# Designing a nanobody against a Phycisphaerales UPF0102 protein

The target is UPF0102 protein ED559_09600, from Phycisphaerales: MLRFLAKDSSVGARGERTAARWLKKQGYRVMGRNVRVGVGEADIVCLAPDKKTIVIVEVKARIALKQDGPRPERNVGCRKQQKLRSVARSVARKLDLEDRPLRIDVVGIEFIENQRKPVVRHHPSAVSG

The starting nanobody is: QVQLVESGGGSVQAGGSLRLSCAASGTTLSNYIMGWFRQAPGKEREGVAALLVSSGSTYYADSVKGRFTVSLDNAKNTVYLQMNSLKPEDTALYYCAAARTLNGIETDESDYEYWGQGTQVTVSA

In silico complex, binder last:
């Protein structure tokens, strides 16, 4: 079983699809995936269920034998946090929604071998201000 | 502020054609999905067609596929609904609507932010 040979982009793409689907089930409206702006890229851009808050979602995914290791969504580094804040502002500007609340969330996805359903952890407002 | 104004409704015999127009003002449409909805008397409003402006991707209800075509004229900031092979069951008040999006196309009716006042289409047997 050769989990080390899975490309991050392959696991990442599967994770993003899973997160987007899960967020829709939670009442979020997915406005874009893999959204590029001049200062960076957002994995998922949503409108929250309140229909007002713009949410940038960073997706962290991994494949695991069981749910007993480090969570993929632990700690978003300070540099990445600043990048995500800049991306969020640029996305809001692009949408002409700069007057709306902005939020940056993290979603962790674990694909557990021999389990149909992945483990999804949603951390609203994981990157503050 | 986005404003949408529909026109082009009217009466036509079954088998005929009409073209509805939806003129938009107050913004460019590049970050919008544009939808056409209709409501027949005594029925719930239903989605008919949609156009994701950024990609040109289109979406149609099964009941109108092959007969209706949605399109955009960027120079006029106007969305069209070309309706061919009209049937009496197409009789309804037709609405144009807009919602902000980047590249997502799944948009519930409740997500549409701006609505026109509607234009009546009546198809006689």
């Amino acid at each position: 079983m050769l989990r080390f040979l899975a490309k991050d982009s392959s696991v990442g793409a599967r994770g993003e699809r899973t997160a987007a689907r899960w967020l829709k089930k939670q009442g979020y409206r997915v406005m874009g995936r893999n959204v590029r702006v001049g200062v960076g890229e957002a994995d998922i851009v949503c409108l929250a269920p309140d229909k007002k808050t713009i949410v940038i979602v960073e997706v962290k995914a991994r494949i695991a034998l069981k749910q007993d290791g480090p969570r993929p969504e632990r700690n978003v580094g300070c540099r990445k946090q600043q990048k995500l804040r800049s991306v969020a502002r640029s996305v809001a500007r692009k949408l002409d929604l700069e007057d709306r609340p902005l939020r940056i969330d993290v979603v962790g996805i674990e694909f557990i071998e021999n389990q149909r359903k992945p483990v999804v952890r949603h951390h609203p407002s994981a990157v503050s201000g | 502020q986005v404003q949408l104004v529909e026109s082009g409704g009217g009466s036509v015999q079954a088998g005929g054609s009409l073209r509805l127009s939806c003129a938009a003002s107050g913004t460019t449409l590049s970050n919008y999905i544009m939808g056409w909805f209709r409501q027949a008397p005594g029925k719930e409003r239903e989605g008919v067609a949609a156009l994701l402006v950024s990609s040109g991707s289109t979406y149609y209800a099964d009941s109108v596929k092959g007969r209706f075509t949605v399109s955009l004229d960027n120079a006029k900031n106007t969305v069209y609904l070309q309706m061919n092979s009209l049937k009496p069951e197409d009789t309804a008040l037709y609405y144009c609507a807009a919602a902000r999006t980047l590249n997502g196309i799944e948009t519930d009716e409740s997500d549409y932010e701006y609505w026109g006042q509607g234009t009546q289409v009546t198809v006689s047997a």

The site combines strand residues of the target (Arg29 to Arg33, Val35 and Val45) with the end of a helix and the loop after it (Lys94 to Leu97). It offers exposed backbone, hydrophobic side chains and several positive charges. The nanobody meets it mainly with its CDR3 loop, helped by CDR1. Numbering runs sequentially along each chain and follows no antibody scheme.

All the structures and binding outcomes here are computer predictions, not measurements.

1. What does N31Y do in CDR1? The binder's Asn31 hydrogen-bonds to the backbone of target Lys94. With tyrosine there, predicted binding is stronger, and this becomes the best design so far. Tyr31 both hydrogen-bonds to Lys94 and rests against it. An aromatic ring suits lysine's long hydrocarbon stem, which may outweigh the contacts CDR3 loses with target Lys94 and Asp96.

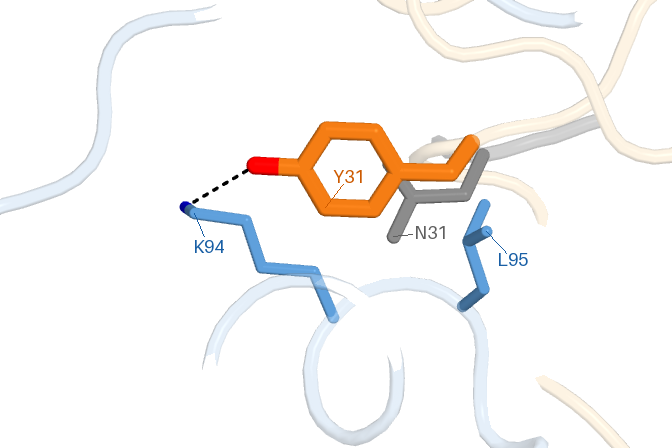
N31Y beside target Lys94 and Leu95, with the old side chain in gray, the new one in orange and target residues in blue. Each close-up shows one of several predicted models, with close polar atoms joined by dashes; some don't hold up in repeat predictions, and the text doesn't count them.

2. How does A99L fare in CDR3? The binder's Ala99 only grazes target Arg29. The mutation is predicted to be damaging and is dropped. Leu99 does press against Arg29, so the contacts alone don't explain the loss.

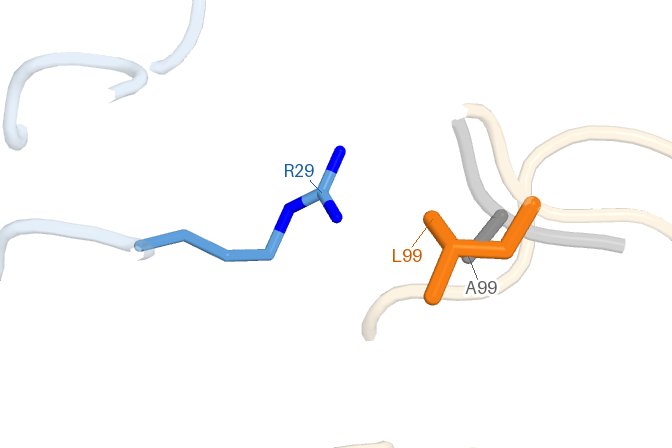
A99L next to target Arg29.

3. What happens with R100L + T101W + T107V? The binder's Arg100 lies against target Leu95 and Leu97, hydrogen-bonds to the Leu95 backbone, and uses its own backbone to bond with target Arg29. Binder Thr101 also bonds to Arg29, which Thr107 just brushes. Predicted binding is far weaker, and the set is discarded. The nanobody shifts, bringing Leu100 against target Met31 and Trp101 against target Phe4, while binder Asn103 loses its hold on Met31 and Gly32. The new hydrophobic contacts apparently cannot replace the earlier arrangement.

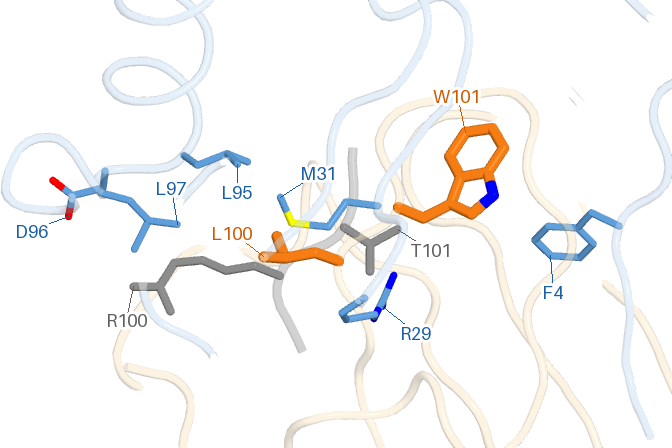
R100L and T101W with target Phe4, Arg29, Met31 and Leu95 to Leu97.

4. What comes of reversing a charge with D111R? The binder's Asp111 sits against target Arg29. The swap is predicted to be very damaging and is not kept. Arg111 makes hydrogen bonds with target Arg29 and Val30, but it also brings a positive charge close to target Lys24 and Arg29. Repulsion is the likely problem, and binder Asn103 also loses its backbone bond to target Met31.

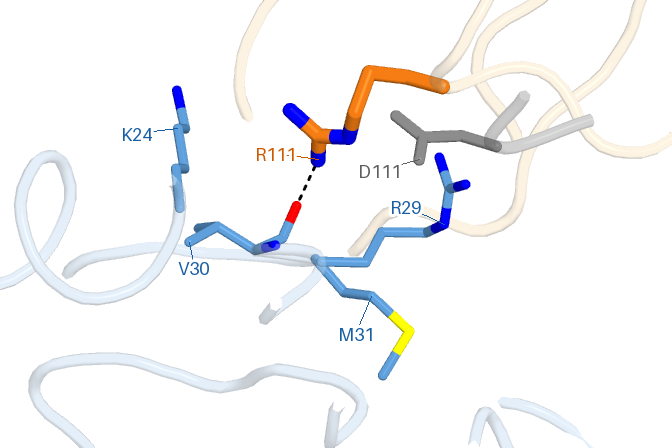
D111R among target Lys24, Arg29, Val30 and Met31.

5. How does the design respond to R100S + N103R + E106Q? Binder Arg100 covers target Leu95 and Leu97, and Glu106 skims target Lys24. Binder Asn103 pairs its backbone with target Met31, rests on Gly32 and bonds to the backbone of Arg33. Predicted binding is much weaker, so nothing carries forward. The variant has no reliable placement on the target. Altering two well-connected residues may be the cause, but their effects can't be separated.

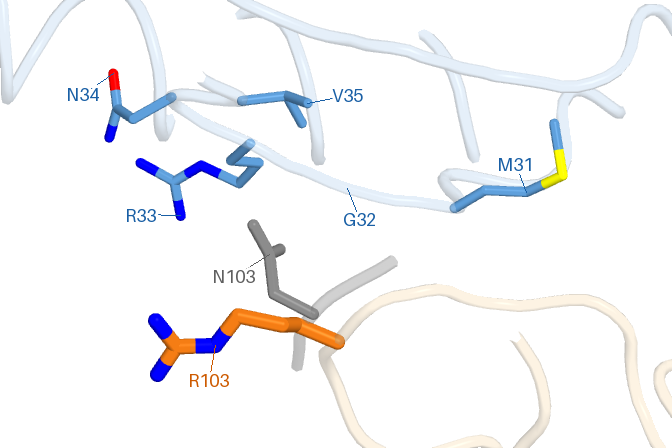
N103R, laid onto the earlier design's pose, with target Met31 to Val35.

6. What about Y31S + N103F + E113D? Binder Tyr31 holds target Lys94, Asn103 runs along the target strand, and Glu113 lightly meets target Arg29. The combination is predicted to be severely damaging and is set aside. The modelled complex is too uncertain to show new contacts. Losing the tyrosine ring or the asparagine's polar amide could each contribute.

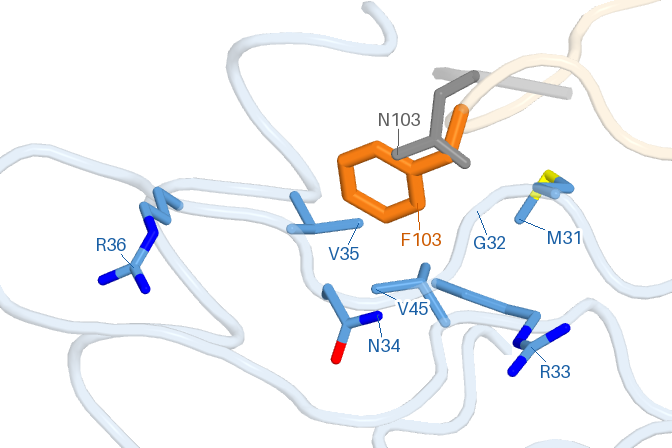
N103F, placed on the earlier design's pose, near target Met31 to Arg36 and Val45.

7. Where does Y31L + L102F + T107G lead? Binder Leu102 pairs its backbone with target Met31 and nestles among Val35, Val45 and Leu95. Binder Tyr31 engages target Lys94, while Thr107 hardly reaches the target. This variant's predicted binding is far weaker, and it is rejected. No dependable binding geometry emerges. Phenylalanine may be too bulky for the leucine's niche, though the other mutations could be responsible too.

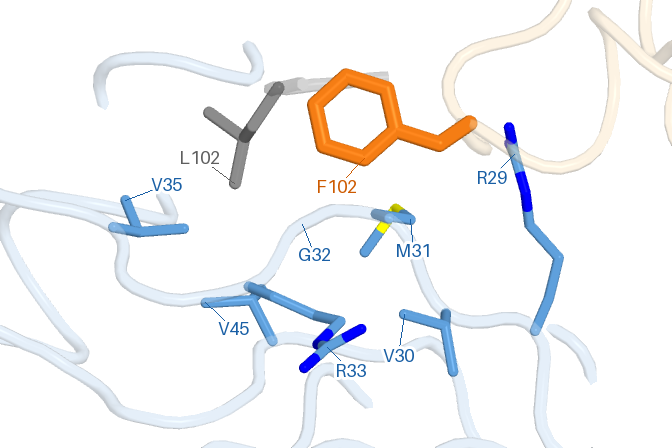
L102F, overlaid on the earlier design's pose, with target Arg29 to Arg33, Val35 and Val45.

8. What does R100V do by itself? Binder Arg100 contacts target Leu95 and Leu97, but also sits near a like charge, the target's own Arg100. Valine is predicted to be highly damaging, so arginine stays. The nanobody no longer settles in a trustworthy position. A short, branched side chain probably cannot span the leucines, and it has no way to hydrogen-bond to the Leu95 backbone.

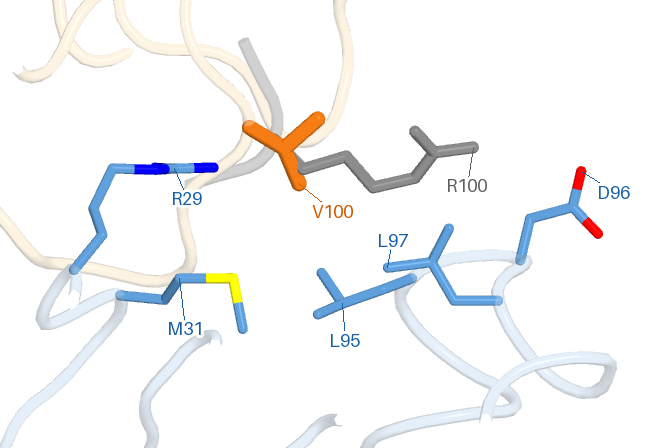
R100V with target Arg29, Met31 and Leu95 to Leu97.

9. And what of the longer side chain in R100M? It replaces the same binder arginine, with its leucine contacts and its bond to the target backbone. Predicted binding is again much weaker, and the mutation is dropped. The placement is uncertain here as well. Since methionine offers length and hydrophobic surface, the two single mutations together suggest that arginine's charged, hydrogen-bonding tip matters.

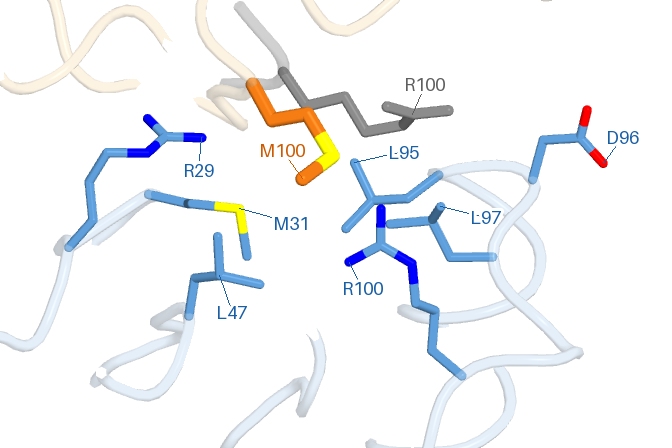
R100M with target residues including Met31, Leu47, Leu95, Leu97 and Arg100.

10. What is the effect of G104E + S110K + E113D? In the best design so far, binder Gly104 has no lasting contact, while Ser110 and Glu113 only brush target Lys51 and Arg29, respectively. The set is predicted to be advantageous, and all three mutations carry forward. Glu104 lies against target Val30 and Met31 and forms a salt bridge with Arg33. Asp113 forms another with target Arg29, to which the backbone of binder Asp111 now bonds. Lys110 finds no steady partner, so the acids meeting target arginines are the likelier cause, although neither is tested alone.

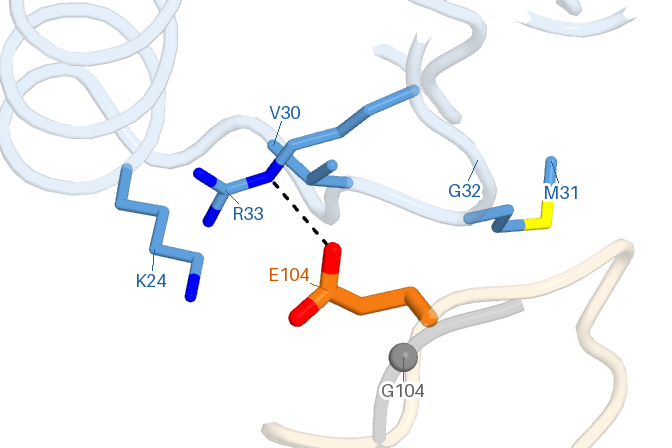
G104E beside target Lys24 and Val30 to Arg33.

11. How does I33V + E106P + E109P play out? Binder Ile33 and Glu109 make no consistent contact, and Glu106 only skims target Lys24 and Arg33. Predicted binding is stronger, making this the best design so far. None of the new side chains steadily touches the target. Binder Glu104 gains packing against target Gly32 and Arg33, while binder Arg100 loses its backbone bond to target Arg29. Proline restricts the backbone and might hold CDR3 in a useful shape, but the contacts don't settle the cause.

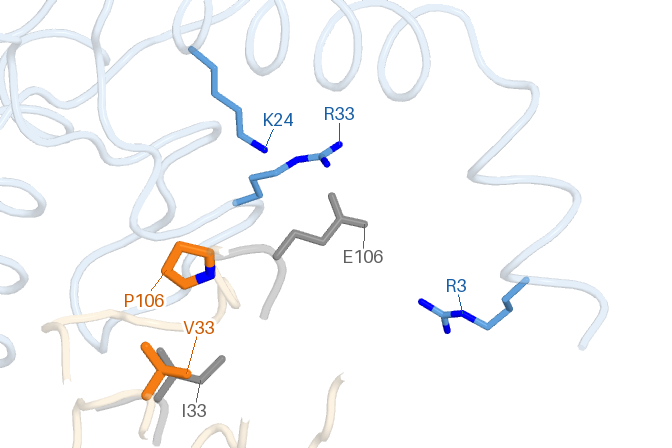
E106P and I33V with target Arg3, Lys24 and Arg33.

12. What follows from E104V + D111T + D113E? Binder Glu104 stretches along target Val30 to Arg33, and Asp111 and Asp113 both form salt bridges with target Arg29. Together the mutations are predicted to be very damaging, and none is retained. The complex cannot be modelled with confidence. Removing two negative charges from a surface that faces arginines is a plausible explanation.

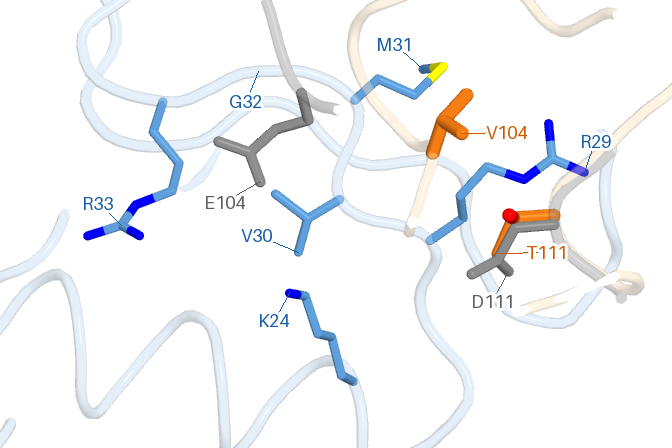
E104V and D111T, laid onto the earlier design's pose, with target Lys24 and Arg29 to Arg33.

13. What does Y31F + T101A + N103T change? Binder Tyr31 hydrogen-bonds to target Lys94, Thr101 to the backbone of target Met31, and Asn103 to the backbones of Met31 and Arg33. The result is far weaker predicted binding, so the set is discarded. Thr103 reproduces the asparagine's contacts, but Phe31 rests on Lys94 without bonding to it, and Ala101 scarcely reaches Met31. Binder Leu102 also loses touch with target Val91. The missing hydroxyl groups at 31 and 101 are reasonable suspects, though neither loss is isolated.

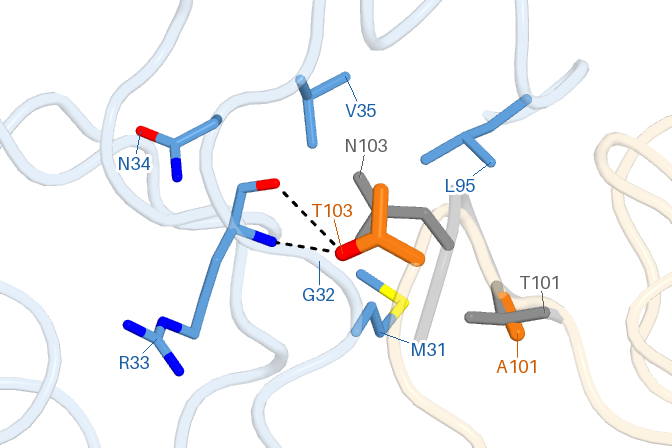
N103T and T101A with target Met31 to Val35 and Leu95.

14. What happens in CDR1 with S30R? The binder's Ser30 has no regular contact with the target. Arginine is predicted to be tolerated, with about the same result as serine, and the best design so far stays as it is. Arg30 finds no partner either, probably because this position lies outside the interface.

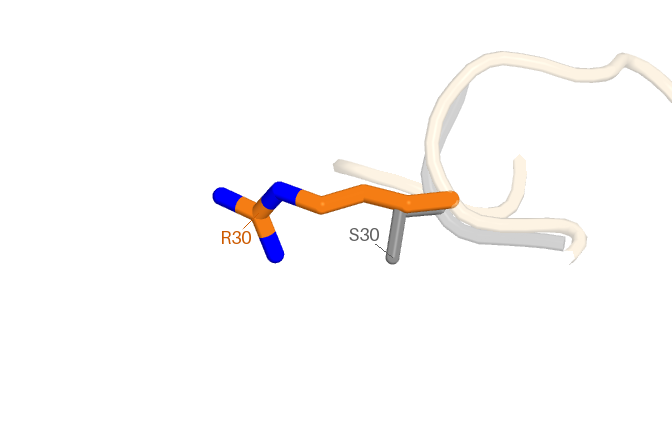
S30R, with no target residue close enough to be drawn.

15. How does N103Q + D111R + Y112D compare? Binder Asn103 bonds to the target strand, Asp111 pairs with target Arg29, and Tyr112 grazes that same arginine. This set is predicted to be severely damaging and is left behind. There is no reliable structure to read contacts from. D111R was already very damaging alone in trial 4, so charge repulsion probably contributes.

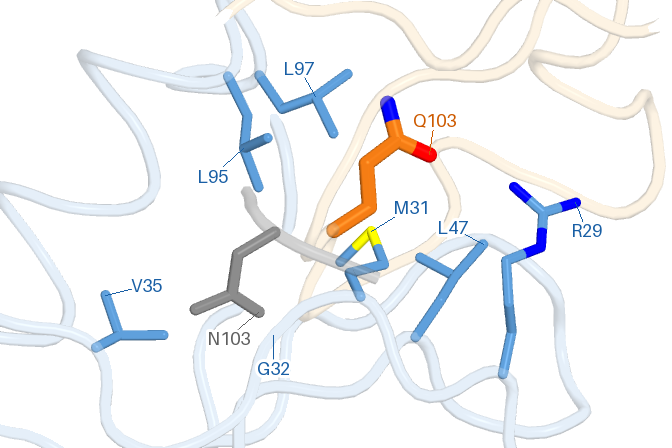
N103Q, placed on the earlier design's pose, with target residues including Met31, Gly32, Val35 and Leu95.

16. What does shortening an acid with E104D do? Binder Glu104 lies along target Val30, Met31, Gly32 and Arg33. With aspartate, predicted binding is weaker, so glutamate stays. Asp104 still touches Val30 and Met31 and forms a salt bridge with Arg33, but the close packing against Gly32 and Arg33 is gone. The charge is unchanged, which suggests that glutamate's extra reach counts.

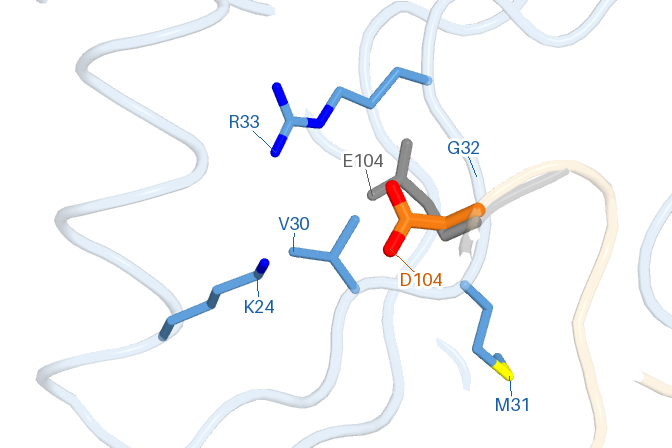
E104D beside target Lys24 and Val30 to Arg33.

17. What results from E104K + K110E + D111S? Binder Glu104 follows the target strand, Lys110 just brushes target Arg29, and Asp111 holds that arginine through packing, a salt bridge and a backbone hydrogen bond. Predicted binding is much weaker, and the mutations are not adopted. The variant's position on the target is uncertain. A lysine near target Arg33 and the loss of an acid beside Arg29 probably both hurt, and Glu110 does not make up for them.

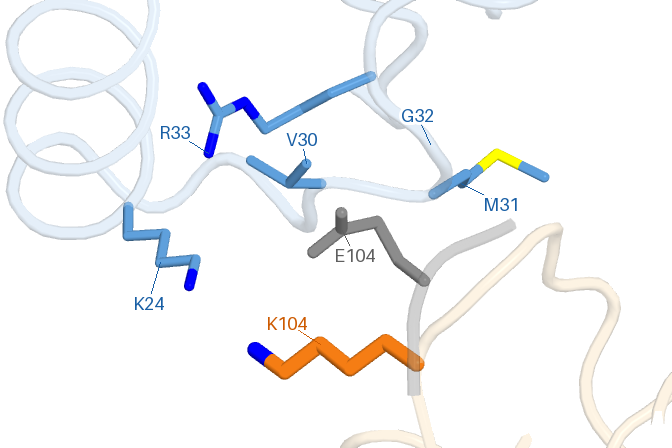
E104K with target Lys24 and Val30 to Arg33.

The best design overall comes from trial 11 and carries N31Y + I33V + G104E + E106P + E109P + S110K + E113D. Its predicted binding is far stronger than that of the starting nanobody, and its interface is modelled with confidence.

Its sequence is: QVQLVESGGGSVQAGGSLRLSCAASGTTLSYYVMGWFRQAPGKEREGVAALLVSSGSTYYADSVKGRFTVSLDNAKNTVYLQMNSLKPEDTALYYCAAARTLNEIPTDPKDYDYWGQGTQVTVSA

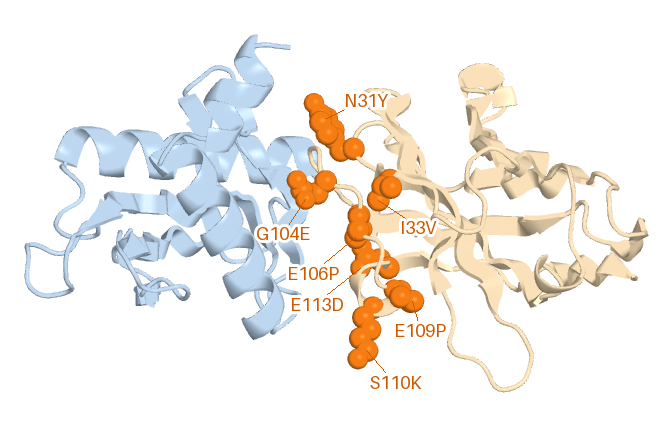
The final complex, with the target in pale blue, the binder in pale orange and the side chains that differ from the start as orange spheres.

Against this target, the predictions favor a CDR3 that runs along the exposed strand. Binder Thr101, Leu102 and Asn103 hydrogen-bond to the target backbone, and Leu102 fits among target Val35, Val45, Val91 and Leu95. Every variant that alters this stretch has much weaker predicted binding, though each carries several mutations. Beside it, the predictions favor arginine at binder position 100, which covers target Leu95 and Leu97 while bonding to the backbone, and tyrosine at 31, which offers target Lys94 both a ring and a hydrogen bond.

They also favor acids facing the target's arginines: glutamate at binder position 104, long enough to lie along the strand to Arg33, and aspartates at 111 and 113 around Arg29. Prolines at 106 and 109 may support the loop indirectly. The changes to avoid are valine or methionine at binder position 100, leucine at 99, the shorter acid at 104, and positive charge at 111 or, less certainly, at 104.